# Designing a nanobody against a VRR-NUC domain-containing protein

The target is a VRR-NUC domain-containing protein from Bacillota.

Target sequence: MLEREVEKYFKEQVENTSSYCLKFTSPGTRGVPDRIVVSDRGVFFVELKRPKGGRLSPWQRRWRKKFRDLGHEVIVIHDKEGVDDFVNCYLA

Starting nanobody, numbered sequentially: QVQLVESGGGLVQAGGSLRLSCAASGSLSYLLSMGWYRQAPGKQRELVAVINRLGYADYADSVEGRSTISSDNAKNTVYLQLSSLKPEDTAVYYCNAIIPYPDEGSGAQQYWGQGTQVTVSS

Backbone model:
């Protein structure tokens, strides 16, 4: 399964819950999380990776540590099962 | 209302192994992830490893290849297996959990254990 297929499925499932799945960028800064999910229950930062061999880059790991130091996780999702778990646990 | 209790620290010779445990209790339904941090004397606390609720793990460069984080969901316990230990691994190791409250608005809530000492002699 390709990373873009996970991304498409993620966006569809998030938006089916009346939540927003938005691209998150910080121009001039490498490795910020790829997506922000805005819901009536909270705001989540998500990184989508391919099922096999998908790993955080060194910049992504650095930012994950920075976020976690302030009490925020960067949620890493590799497949449809991970998308379903996220949506069911936090958005449904 | 989450408590984290670390165990498994101690004195070990270089080249040895230890398994650290972190038992979690309380309101865990929305657990996003658990992690291990360590802090050596005179140094900043550093992230060692993270595991999410589906078992996906990631590691700091300093321990990659020498450590394994895992979970036993039946016991609400996360483990850090350290092998090929070096004197520079000497630190207090802290367990950490990130658990958002879905009815309290946005953001994650962070919980810490009291730490367990690991000392690696040369």
């Amino acid at each position: 399964m390709l990373e873009r297929e996970v991304e498409k499925y993620f966006k569809e499932q998030v938006e089916n819950t009346s939540s927003y799945c938005l691209k998150f960028t910080s121009p001039g800064t490498r490795g910020v999380p790829d997506r922000i999910v805005v819901s009536d229950r909270g705001v989540f930062f998500v990184e989508l990776k391919r099922p096999k061999g998908g790993r955080l880059s060194p910049w992504q790991r650095r930012w994950r540590k920075k976020f976690r130091d302030l009490g925020h996780e960067v949620i890493v999702i590799h497949d449809k099962e991970g998308v379903d778990d996220f949506v069911n646990c936090y958005l449904a | 209302q989450v408590q984290l209790v670390e165990s498994g620290g101690g004195l070990v010779q270089a080249g040895g192994s230890l398994r650290l445990s972190c038992a979690a209790s309380g309101s865990l339904s929305y657990l996003l992830s658990m992690g291990w941090y360590r802090q050596a004397p005179g140094k900043q606390r550093e992230l060692v490893a993270v595991i999410n609720r589906l078992g996906y793990a990631d590691y700091a460069d300093s321990v990659e290849g020498r450590s394994t984080i895992s979970s036993d969901n039946a016991k609400n316990t996360v483990y850090l297996q350290l092998s090929s230990l070096k004197p520079e691994d000497t630190a207090v190791y802290y367990c950490n959990a990130i658990i958002p409250y879905p009815d309290e608005g946005s953001g994650a809530q962070q919980y810490w254990g009291q730490g367990t000492q690991v000392t690696v002699s040369s």

All structures and binding effects are predictions drawn from modelled interfaces, not measurements.

## CDR2 and the target's charged helices

Problem: Does changing the binder's serine 29 to methionine, arginine 53 to tyrosine and aspartate 58 to asparagine make a better binder?

Solution: No, a far worse one is predicted. In CDR2, Arg53 and Asp58 originally form salt bridges with target Asp85 and Arg61, which neutral replacements cannot do. That may matter, but this design cannot be placed reliably on the target.

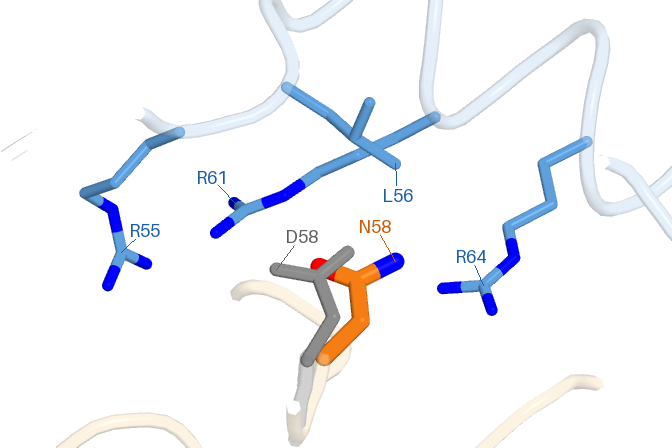
Aspartate 58 to asparagine, overlaid on the earlier pose near target Arg61 and Arg64, with the old side chain gray, the new orange and target residues blue. Dashes in these pictures mark polar contacts in a single prediction; the text follows the consensus of the predictions, so the two can differ.

Problem: Only gains in binding are worth keeping. Do aspartate 58 to alanine, isoleucine 98 to valine and glycine 105 to histidine qualify?

Solution: They don't; predicted binding falls sharply. The binder again gives up the acid facing target Arg61, and shortens a CDR3 side chain resting against target Arg68 and Glu73. With no dependable pose, the cause stays uncertain.

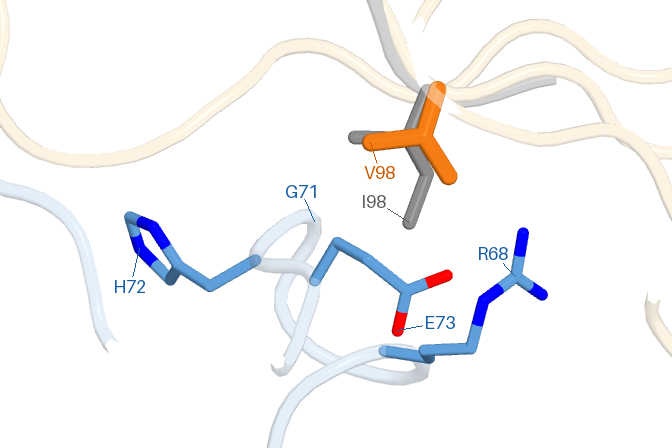
Isoleucine 98 to valine, overlaid on the earlier pose near target Arg68 and Glu73.

## CDR3 and the target's loops

Problem: Do proline 100 to glutamine, aspartate 103 to glycine and alanine 108 to serine strengthen binding?

Solution: Yes, predicted binding strengthens, making this the best design so far. Binder Pro100 lies against target Phe44 and Tyr90. Gln100 keeps the Phe44 contact and hydrogen-bonds to the backbone of target Val43, which proline's side chain cannot do. That may help, though the three substitutions share the credit.

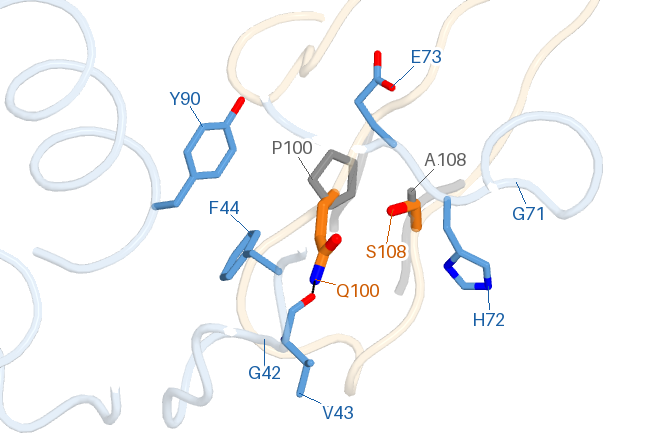
Proline 100 to glutamine and alanine 108 to serine, near target Val43, Phe44 and His72.

Problem: Compared with the best design so far, do glycine 105 to lysine, serine 106 to tryptophan and serine 108 to lysine improve binding?

Solution: No, predicted binding declines. Binder Lys108 gains hydrogen bonds to target His72 and the Val43 backbone. However, binder Gln100 loses its bond to that backbone, and Trp106 abandons serine's contact with target Val43. The larger side chains seem to rearrange CDR3 without benefit.

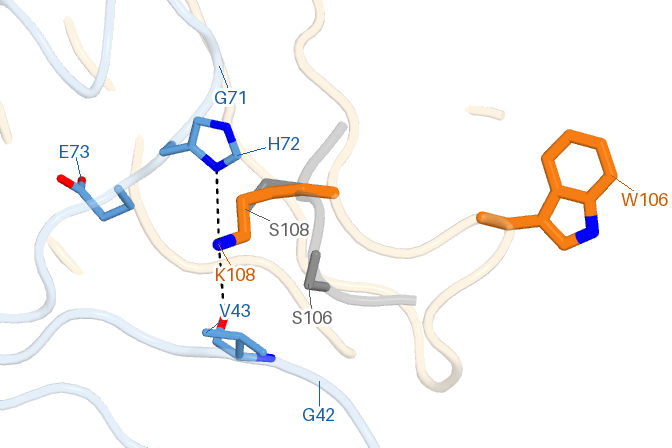
Serine 108 to lysine and serine 106 to tryptophan, near target Val43 and His72.

Problem: Do leucine 54 to threonine, isoleucine 98 to asparagine and glutamine 110 to leucine reduce affinity?

Solution: Yes, they reduce predicted affinity. Binder Thr54 only grazes target Asp85, where leucine fits closely. Binder Asn98 hydrogen-bonds to target Glu73 but loses isoleucine's contacts with Arg68 and Gly71. Although binder Leu110 touches both, the lost nonpolar bulk at 54 and 98 may outweigh the gains.

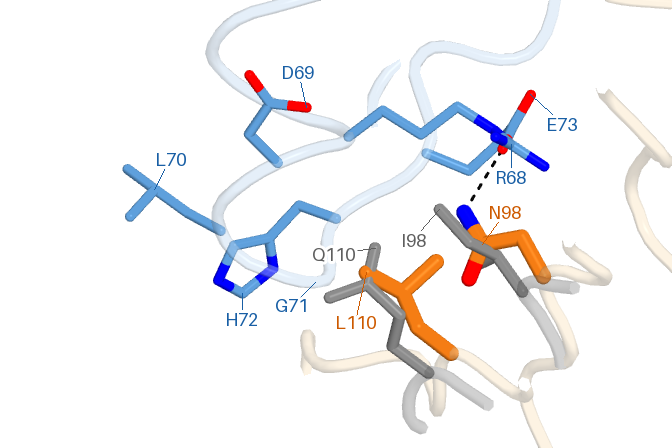
Isoleucine 98 to asparagine and glutamine 110 to leucine, near target Arg68, Gly71 and Glu73.

Problem: Would tyrosine 101 to histidine be worth keeping?

Solution: Yes, predicted binding improves, and this becomes the best design so far. Binder Tyr101 only brushes target Arg41, and His101 makes no lasting contact, so direct contacts do not explain the gain. The effect may be indirect: binder Tyr30 now hydrogen-bonds to target Arg41, and binder Leu54 reaches target Ile77 and Phe86, while some other contacts lapse.

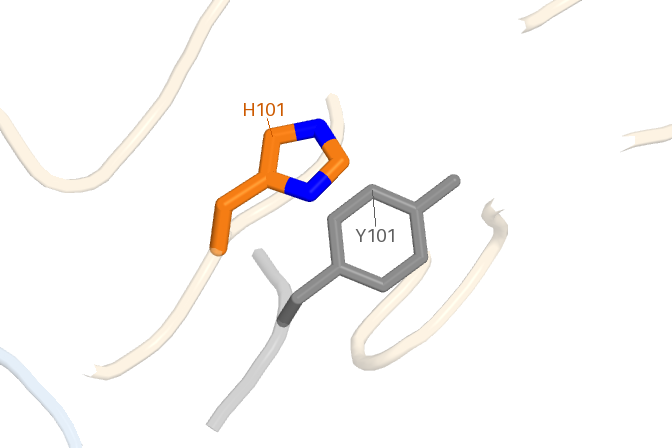
Tyrosine 101 to histidine, with no target residue close enough to show.

## The target's arginines

Problem: Do asparagine 52 to threonine, tyrosine 56 to glutamate and aspartate 58 to glutamate make a better binder?

Solution: Yes, a better one is predicted, and it becomes the best design so far. Binder Glu56 forms a salt bridge with target Arg64 while keeping tyrosine's contact with Val76. Binder Glu58 pairs with target Arg64 and Arg68, where aspartate pairs with Arg61. Binder Thr52 trades a hydrogen bond to the target Val76 backbone for contact with Glu73. Long, acidic side chains plausibly suit this positively charged helix.

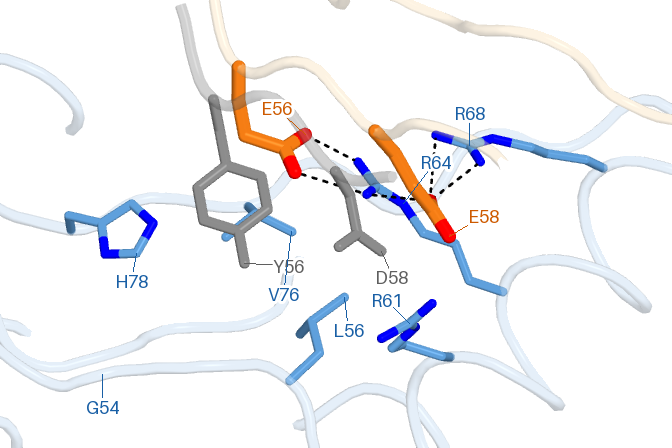
Tyrosine 56 to glutamate and aspartate 58 to glutamate, near target Arg61, Arg64 and Arg68.

Problem: If stronger binding is the requirement, do leucine 31 to threonine, glutamine 100 to asparagine and proline 102 to aspartate qualify?

Solution: They don't; predicted binding goes down. Binder Asp102 gains a salt bridge with target Arg41, but binder position 31 loses its backbone hydrogen bond to target Tyr90. Binder Asn100, shorter than glutamine, no longer reaches target Phe44. The new charge pair apparently cannot compensate.

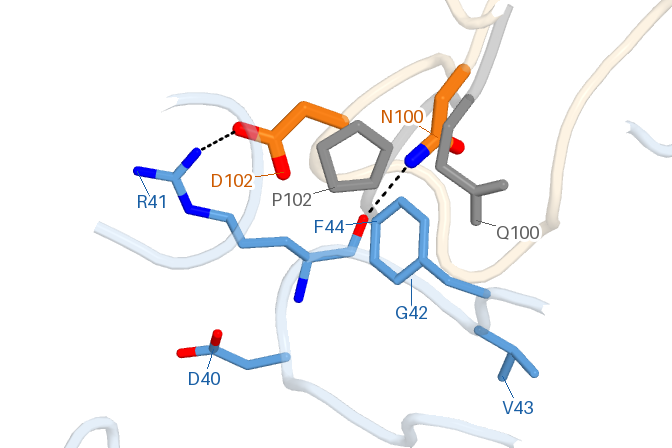
Glutamine 100 to asparagine and proline 102 to aspartate, near target Arg41 and Phe44.

## CDR1 and the surface around target Glu73

Problem: Do serine 33 to lysine, glutamine 100 to tyrosine and glutamine 110 to asparagine strengthen binding?

Solution: No, predicted binding is far weaker. Binder Ser33 in CDR1 sits against target Glu73 and hydrogen-bonds to it, while binder Gln110 bonds to the target Asp69 backbone. Lysine may fit poorly despite its complementary charge, but no trustworthy pose emerges to check this.

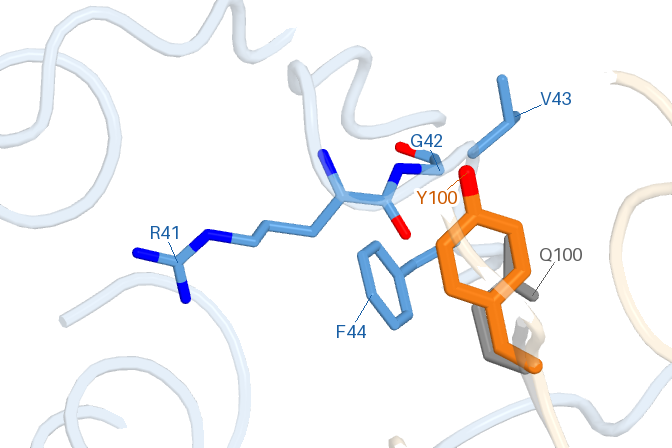
Glutamine 100 to tyrosine, overlaid on the earlier pose near target Val43 and Phe44.

Problem: Against the best design so far, do serine 33 to valine, glutamine 109 to threonine and glutamine 110 to leucine improve binding?

Solution: No, predicted binding declines steeply. Binder Val33 and Leu110 still touch the target, but their nonpolar side chains cannot hydrogen-bond to target Glu73 and the Asp69 backbone. Binder Glu56 also comes near target Glu73, bringing like charges together. Both effects may contribute.

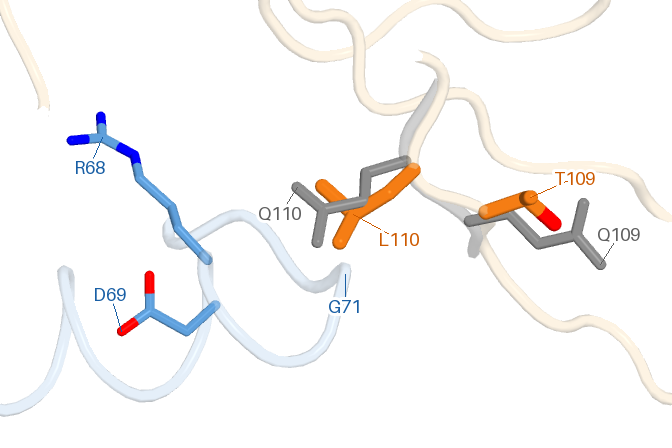
Glutamine 110 to leucine and glutamine 109 to threonine, near target Asp69 and Gly71.

Problem: Do leucine 32 to lysine, arginine 53 to tyrosine and glutamate 58 to alanine reduce affinity?

Solution: Yes, predicted affinity drops greatly. Binder Ala58 loses the salt bridges to target Arg64 and Arg68. Binder Lys32 keeps leucine's neighbours but puts a charge beside target Phe44 and Tyr90, which is probably costly. Binder Tyr53 gains contact with target Ile75, yet the pose shifts and binder Leu54 leaves target Ile75 and Phe86.

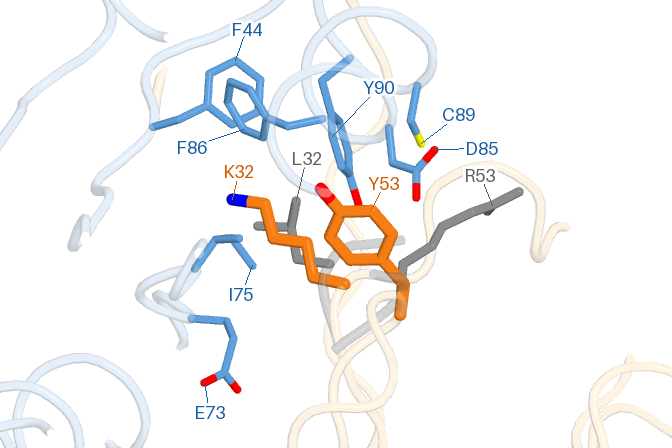
Leucine 32 to lysine and arginine 53 to tyrosine, near target Phe44, Ile75 and Tyr90.

Problem: Would serine 106 to glycine be worth adopting?

Solution: Not especially; predicted binding hardly changes, so serine stays. Neither residue holds a contact with the target at this CDR3 position, which probably explains the indifference.

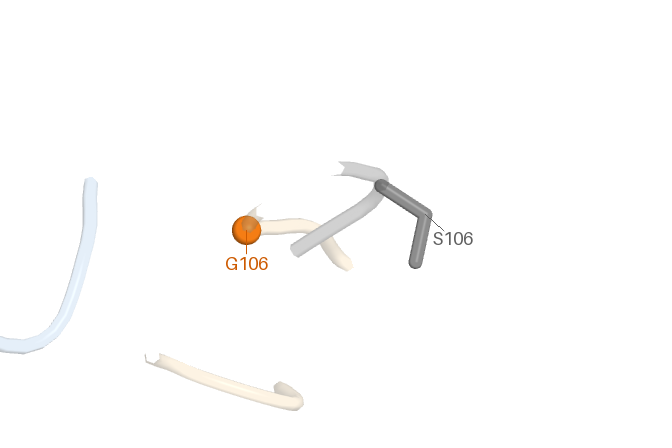
Serine 106 to glycine, with the old binder overlaid on the new pose and no target residue close enough to show.

## The target's hydrophobic face

Problem: Do tyrosine 30 to proline, leucine 54 to serine and glutamate 56 to leucine make a better binder?

Solution: No, a much worse one is predicted. Binder Ser54 loses leucine's contacts with target Ile75, Asp85 and Phe86. Binder Leu56 cannot form a salt bridge with target Arg64, and binder Pro30 leaves target Arg41. CDR2 thus seems poorly matched to both the nonpolar patch and the charged helix.

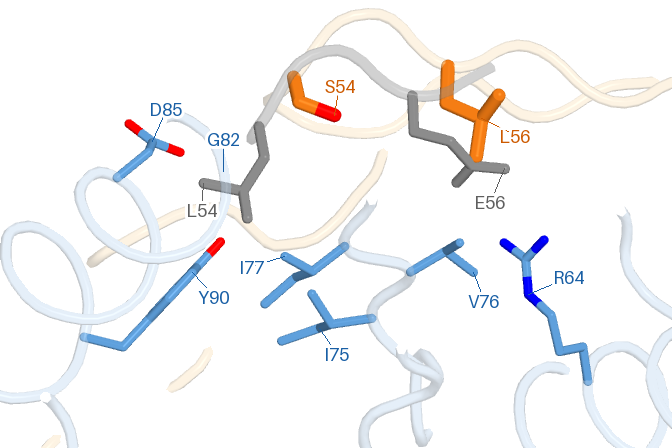
Leucine 54 to serine and glutamate 56 to leucine, near target Arg64, Ile75 and Val76.

Problem: With room only for improvements, do arginine 53 to proline, leucine 54 to threonine and proline 102 to leucine qualify?

Solution: They don't; predicted binding falls a long way. Binder Thr54 keeps contact with target Asp85 but loses Ile75 and Phe86, again suggesting a need for nonpolar bulk. Binder Pro53 may also strain CDR2. Binder Leu102 rests against target Arg41, as proline does.

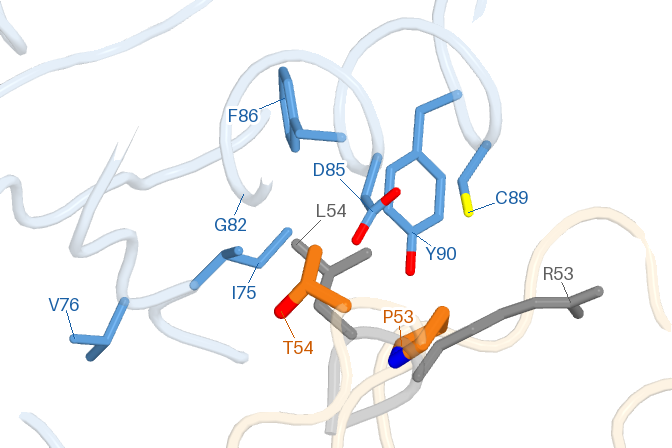
Leucine 54 to threonine and arginine 53 to proline, near target Ile75, Asp85 and Phe86.

Problem: Do tyrosine 30 to glycine, glutamine 100 to glutamate and proline 102 to leucine strengthen binding?

Solution: Yes, predicted binding strengthens, giving a new best design so far. Binder Leu102 now spans target Arg41, Phe44 and Tyr90, perhaps using room vacated by binder Tyr30. Binder Glu100 touches target Gly42 as well as Phe44, and binder Gly103 forms a backbone hydrogen bond with target Arg41. Leu102 also appears in the preceding, weaker design, so its value may depend on its neighbours.

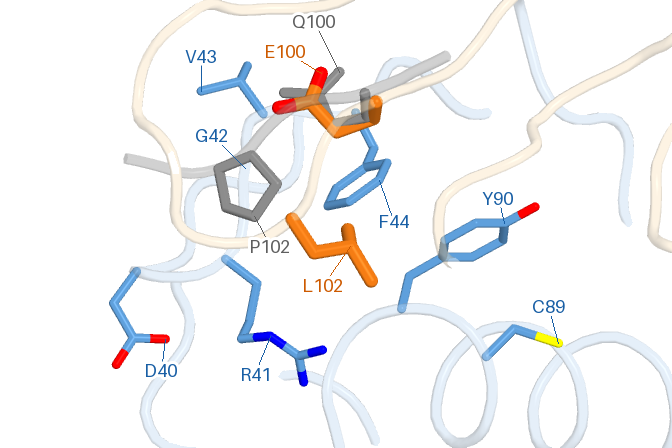
Glutamine 100 to glutamate and proline 102 to leucine, near target Arg41, Phe44 and Tyr90.

Problem: Relative to the best design so far, do glutamate 56 to alanine, glutamate 100 to arginine and leucine 102 to phenylalanine improve binding?

Solution: No, predicted binding declines sharply. Binder Ala56 loses the salt bridge to target Arg64. Binder Phe102 loses target Phe44 and Tyr90, suggesting that a rigid ring fits less well than leucine. Binder Arg100 keeps glutamate's contacts but brings positive charge near target Arg41.

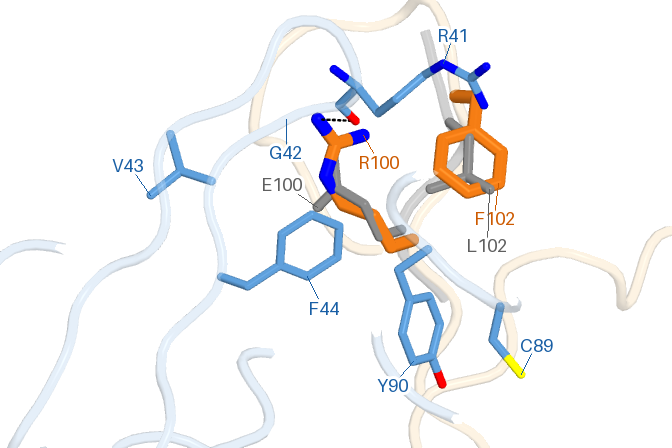
Glutamate 100 to arginine and leucine 102 to phenylalanine, near target Arg41, Phe44 and Tyr90.

Problem: Do serine 33 to glycine, threonine 52 to asparagine and glutamine 110 to tyrosine reduce affinity?

Solution: Yes, predicted affinity is greatly reduced. Glycine lacks the hydroxyl that binder Ser33 offers target Glu73, and asparagine is more polar than Thr52, which lies against target Ile75. Both are possible causes, but the pose is too uncertain to tell.

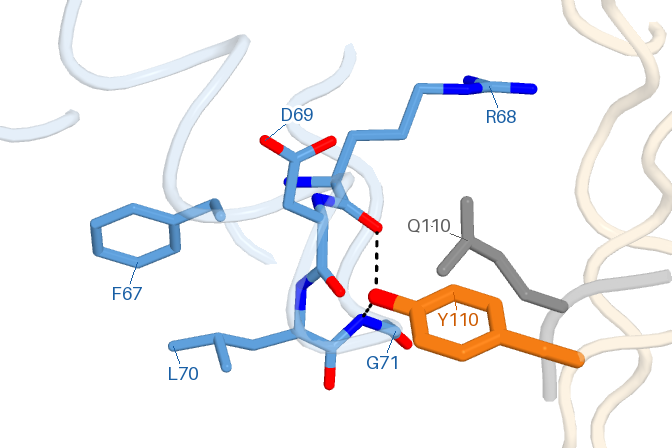
Glutamine 110 to tyrosine, near target Arg68, Asp69 and Gly71.

Problem: Would serine 29 to phenylalanine, serine 33 to lysine and leucine 102 to glutamine be worth keeping?

Solution: No, predicted binding declines heavily. Binder Ser33 is again replaced, and a polar amide takes over from the leucine lying against target Phe44 and Tyr90. Either could hurt, though no reliable complex is available to inspect.

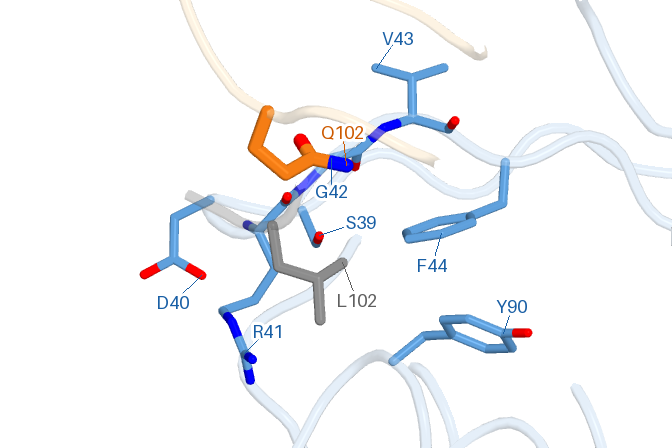
Leucine 102 to glutamine, overlaid on the earlier pose near target Arg41, Phe44 and Tyr90.

## What this target wants

The best design overall is the one that introduces Gly30, Glu100 and Leu102, retaining the earlier Thr52, Glu56, Glu58, His101, Gly103 and Ser108. It is predicted to bind far better than the starting nanobody, with a confidently modelled interface.

Final sequence: QVQLVESGGGLVQAGGSLRLSCAASGSLSGLLSMGWYRQAPGKQRELVAVITRLGEAEYADSVEGRSTISSDNAKNTVYLQLSSLKPEDTAVYYCNAIIEHLGEGSGSQQYWGQGTQVTVSS

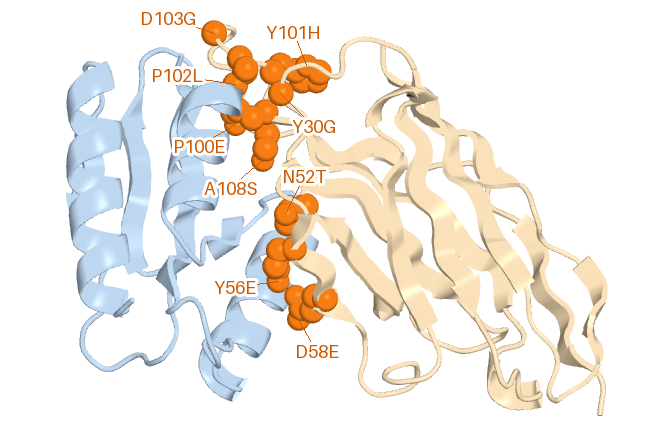
The final complex, with the target pale blue, the binder pale orange and side chains that differ from the start as orange spheres.

Most substitutions come in groups, so individual preferences are inferences. The predictions favor glutamates at binder positions 56 and 58, facing the target helix that carries Arg61, Arg64 and Arg68. They favor leucines at binder positions 32, 54 and 102, covering target Phe44, Ile75, Ile77, Phe86 and Tyr90, with Leu102 accompanied by Gly30.

Around target Gly71 and Glu73, they favor the binder's small hydrogen-bonding Ser33, nonpolar Ile98 and long, polar Gln110. Binder position 100 appears to suit glutamate or glutamine against target Phe44, and histidine is preferred to tyrosine at 101.

The predictions argue against neutralizing the binder's CDR2 acids, replacing Ser33, or making its interface leucines smaller or more polar, even when other contacts appear in exchange.